Side-chain changes in a minibinder against a YlxR domain-containing protein

The target was a YlxR domain-containing protein from the Terrabacteria group.

Target sequence: MKPNYRRCISCRKVGLKQDFWRIVRVFPSGKVQLDEGMGRSAYICPQVTCLQAANKKNRLGRSLQASVPEALYQTLWQRLAPSHHQNQIPG

Starting binder sequence: MSGLSREELERIKRILPRIVDRLDSIIAILQSLGDSERVDRAVEMIRNIQFVLPMIYAEAERALQ

Structure prediction before any mutation:
Amino acid sequence: MKPNYRRCISCRKVGLKQDFWRIVRVFPSGKVQLDEGMGRSAYICPQVTCLQAANKKNRLGRSLQASVPEALYQTLWQRLAPSHHQNQIPG
Amino acid sequence: MSGLSREELERIKRILPRIVDRLDSIIAILQSLGDSERVDRAVEMIRNIQFVLPMIYAEAERALQ
């Protein structure tokens, strides 16, 4: 039994790795990206309040010790947005 | 990566991400014990170790071409 626990940087909830979004500063480029890569990582619950806190308080940038591109936040906000189009139903 | 075979280099590349995952889990466990300066210091010590592991991974990739 190998628990894969992670902790949200915003609300501090502990859960399984798949319950969170992963943001990583990839070595050696220093690029900050979603989901994949080898480097320093931070985890956020996929919830509005957690994303708001990560953005407003720069918790994500402080945790990664890097600037977080605005496009990354825009992508995460899009993941949370209610669909106005039927083709966003997951397959 | 002096003296390592291709097979040994590929094993290193398979093992290192698993070590990083375990360190991330340890960080989560430490942070669940509460807020303290000692917990924060332990977490940062682990994150400093995590900085070294991607460097080793990149060296193994370079050696494999």

All structures were modelled, and every effect on binding is a prediction rather than a measurement.

1. The first round combined A28S and S32Q in the binder's first helix with M55E in its second, and gave a predicted loss. A28 had rested against target Y5, R6 and R7, S32 had grazed target V14, and M55 had lain against target F27. The variant could not be placed reliably. Making two nonpolar contact residues polar may have been costly, but the changes were not separated.

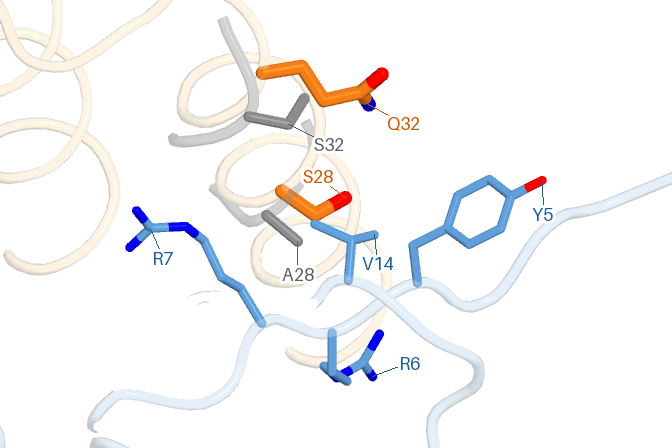
A28S and S32Q overlaid on the earlier pose near target Y5, R6, R7 and V14, with old side chains gray, new ones orange and target residues blue. These views use one predicted model apiece and draw its polar contacts as dashes; the text counts only contacts that most of the models share.

2. P54M, in the second helix, produced a large predicted gain. Methionine kept the proline's contacts with target F27 and M38 and also reached G39. Elsewhere, binder F51 met target F27, and binder D21 gained a hydrogen bond to target N4. The longer nonpolar side chain probably filled this site better, and removing proline may have steadied the helix. This design became the reference.

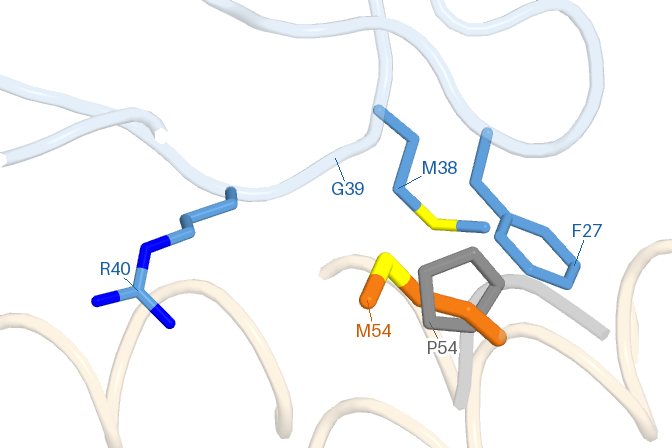
P54M beside target F27, M38, G39 and R40.

3. R47D, also in the second helix, was predicted to be strongly deleterious. The arginine had lain against target R40 despite their shared positive charge, yet the oppositely charged aspartate left no dependable binding mode. Packing by the long side chain may have mattered more than charge pairing.

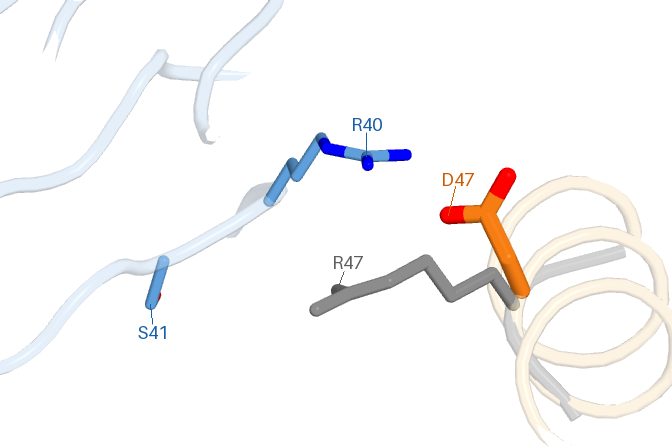
R47D overlaid on the earlier pose near target R40 and S41.

4. With S32V, the modelled interface deteriorated. Serine had only brushed target R7 and V14, whereas valine settled against V14. This seemingly reasonable nonpolar contact did not explain the loss, and S32 was retained.

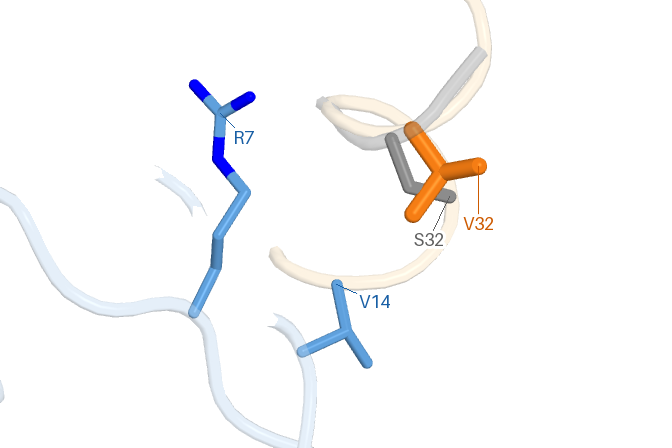
S32V beside target R7 and V14.

5. Together, D21I, R22L and F51W brought a large predicted loss. In the first helix, D21 had formed salt bridges with target R6 and K17 and hydrogen bonds with N4 and R6. Binder R22 had only skimmed the target's N-terminus, while F51 had contacted target F27. No trustworthy pose emerged. Isoleucine's inability to form salt bridges was a plausible cause, though not an isolated one.

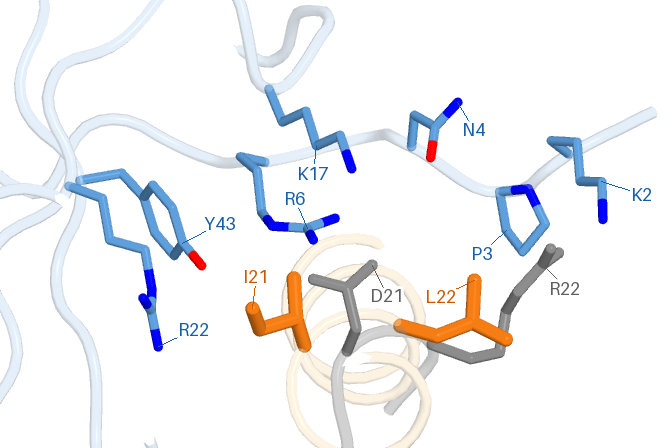
D21I and R22L near target K2, N4, R6 and K17.

6. The modelled interface deteriorated sharply under D24Y, S32T and M55V. D24 had leaned on target R6 and hydrogen-bonded to Y43, S32 had made only glancing contacts, and M55 had met target F27. The variant's placement was uncertain, but a bulky tyrosine may have fitted poorly where a small acid had sat beside an arginine.

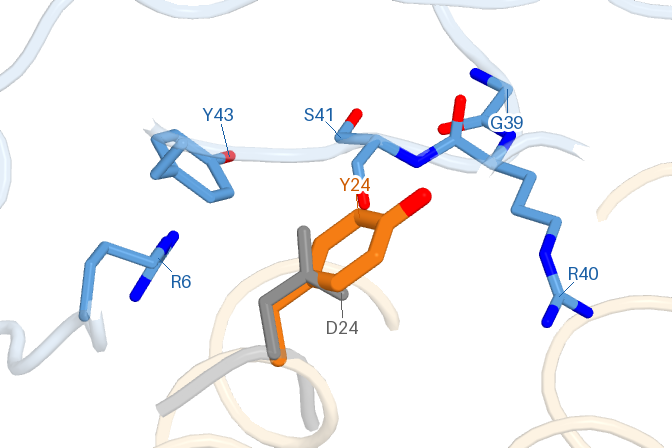
D24Y overlaid on the earlier pose near target R6, R40, S41 and Y43.

7. D21S, A28Y and A58M gave a large predicted loss. Serine removed the charge that had paired with target R6 and K17. Larger side chains also replaced A28, against target Y5 and R6, and A58, against target F27. Either lost charge or crowding could have explained why the binder found no convincing position.

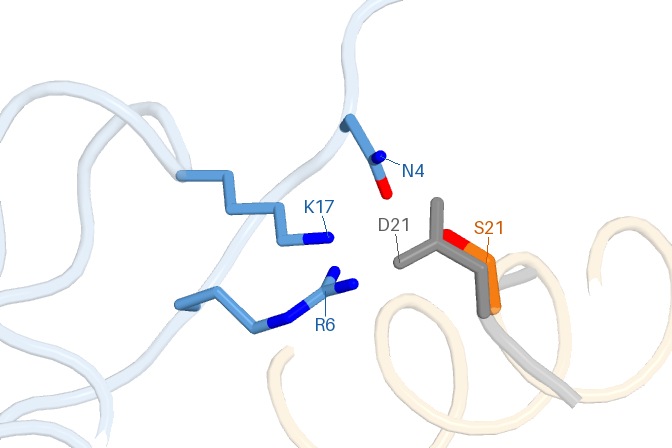
D21S overlaid on the earlier pose near target N4, R6 and K17.

8. The combination of D21E, R47K and F51D was predicted to be strongly deleterious. E21 kept both salt bridges but lost the hydrogen bonds to target N4 and R6, and K47 stayed against target R40. D51 exchanged packing with target F27 for a salt bridge to R40, while binder D24 lost its bond to target Y43. The new ion pair apparently did not compensate for what was given up.

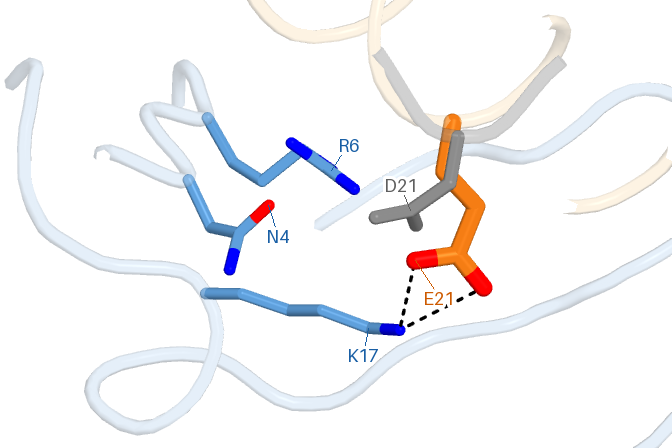
D21E beside target N4, R6 and K17.

9. A28T with M54R led to a predicted loss. Both new residues kept the earlier packing and added hydrogen bonds to the target backbone, T28 at Y5 and R54 at G39. However, binder S25 traded its bond to the backbone of target Y5 for one to R6 and left N4, and binder D24 no longer bonded to target Y43. The added polar contacts may have come at the expense of better ones.

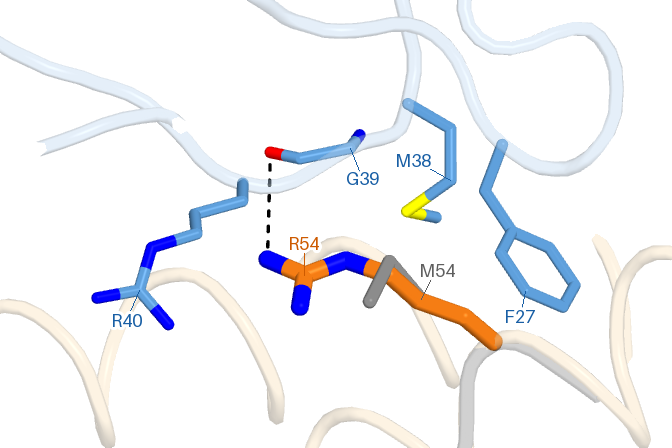
M54R beside target F27, M38, G39 and R40.

10. L16P, P17Y and M55V were jointly predicted to be beneficial, and all three passed into the reference. In the first helix, P16 grazed target M38 where leucine had made no steady contact, and Y17 took over the proline's packing against M38. V55 remained against target F27, although the bond from binder D24 to target Y43 was lost. Tyrosine may have offered methionine a broader surface, but no single change could be credited.

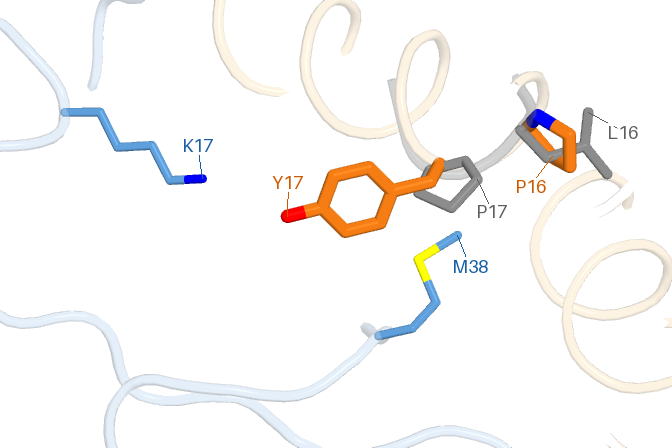
P17Y and L16P near target K17 and M38.

11. A large predicted loss followed from the single change R47E. As with aspartate, replacing the arginine that lay against target R40 left the binder without a reliable pose. The extra length of glutamate evidently did not make an acid suitable here.

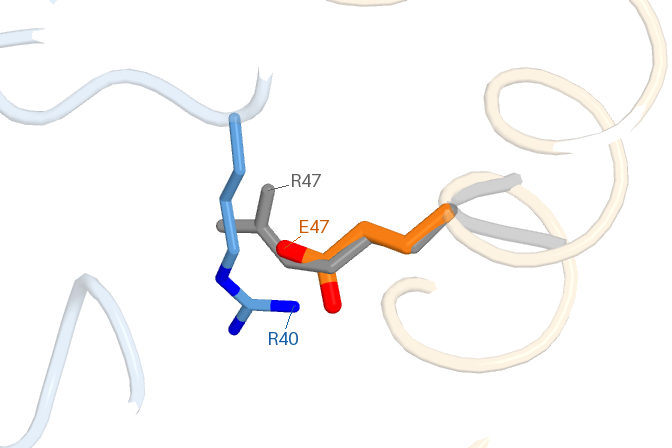
R47E overlaid on the earlier pose near target R40.

12. D21E, R22I and M54Y were predicted to be neutral as a set, and the reference stood. Y54 kept methionine's contacts, reached target R40 and bonded to the backbone of G39 and R40, while binder D24 regained target Y43. E21 retained its salt bridges but lost the backbone hydrogen bond with target R6, I22 made no steady contact, and binder S25 and I29 stopped packing against target Y5. Gains and losses may have cancelled.

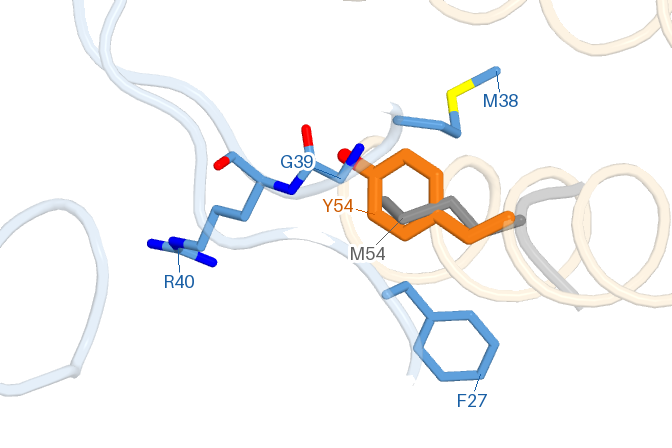
M54Y beside target F27, M38, G39 and R40.

13. With D21A, S25E and A58K, the modelled interface deteriorated greatly. The binder adopted a different pose, in which A21 merely brushed target T49, E25 had no steady partner, and K58 met target Q52 and P90 instead of F27. Losing the D21 salt bridges and the fit of S25 against target N4 and Y5 may have released the first helix.

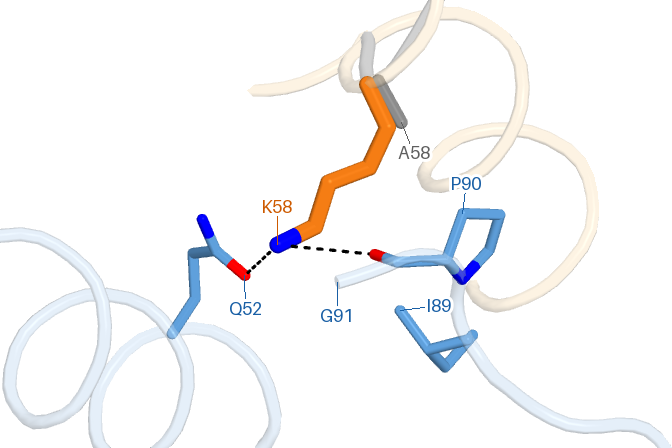
A58K near target Q52, I89, P90 and G91, with the earlier binder overlaid on the variant's pose.

14. Pairing R47D with F51V resulted in a large predicted loss. The original residues had rested against target R40 and F27, respectively, and the variant could not be positioned with confidence. Because R47D alone had been strongly deleterious in an earlier model, this round revealed little about valine.

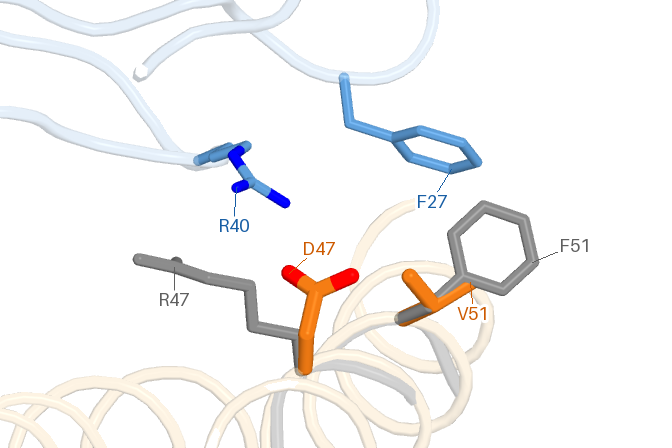
R47D and F51V overlaid on the earlier pose near target F27 and R40.

15. F51Y was predicted to be neutral and was not carried forward. Tyrosine lay against target F27 as phenylalanine had, and binder D24 recovered its bond to target Y43. The site appeared to accept either ring, with no clear benefit from the hydroxyl.

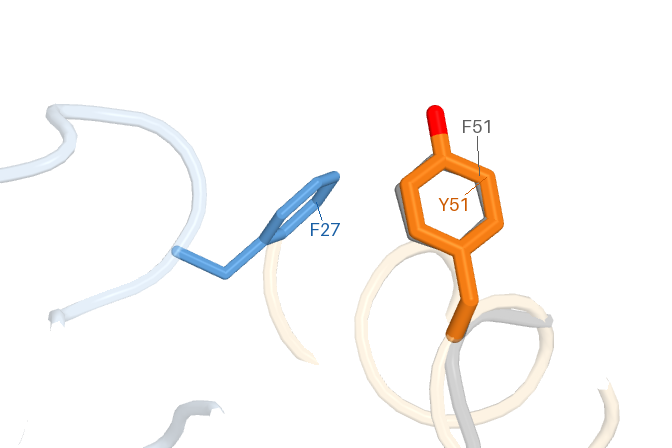
F51Y beside target F27.

16. With P16A and V20A, the modelled interface improved, and both changes were kept. A16 still only grazed target M38, A20 preserved valine's packing against it, and binder D24 again bonded to target Y43. That bond had also returned in neutral rounds, so it was unlikely to be the whole explanation. Alanine's preference for helices may have stabilized this part of the first helix.

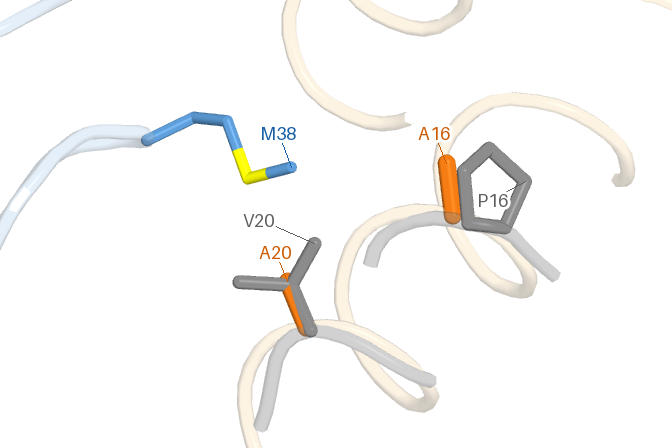
V20A and P16A beside target M38.

The best design came from round 16 and represented a large predicted gain over the start. Its net changes were L16A, P17Y, V20A, P54M and M55V, and its interface was modelled with confidence.

Final binder sequence: MSGLSREELERIKRIAYRIADRLDSIIAILQSLGDSERVDRAVEMIRNIQFVLMVIYAEAERALQ

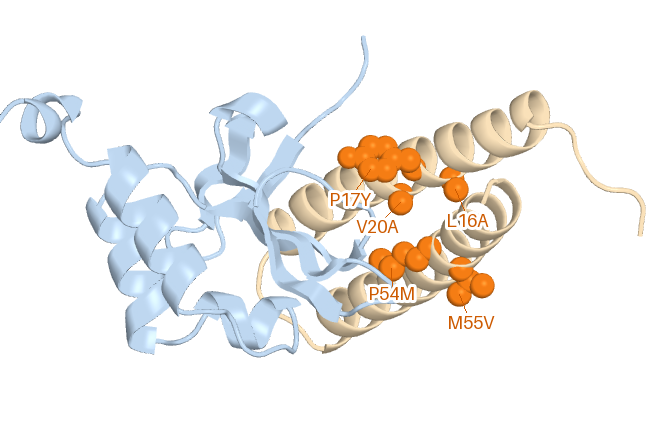
The final complex, with the target pale blue, the binder pale orange and side chains that differ from the start as orange spheres.

The predictions favored a binder that met the target's basic residues with acids and compact side chains. Binder D21 paired with target R6 and K17, D24 with target R6 and Y43, and the loop residue D35 with target R12. Small S25 and A28, together with I29, fitted against target Y5. A second, largely nonpolar surface covered target M38 with binder Y17, A20, M54 and Y57, and target F27 with binder F51, M54, V55 and A58. Methionine at binder position 54 gave the only gain traced to a single change, although tyrosine was tolerated there in combination. Position 51 accepted phenylalanine or tyrosine, and alanines were favored as a pair at 16 and 20.

The predictions disfavored acids at binder position 47, despite the nearby target R40, and valine at 32. Removing the charge at 21 or 24, enlarging 25 or 28, and placing charged residues at 51, 54, 55 or 58 all accompanied predicted losses, though only in combinations that left each contribution uncertain.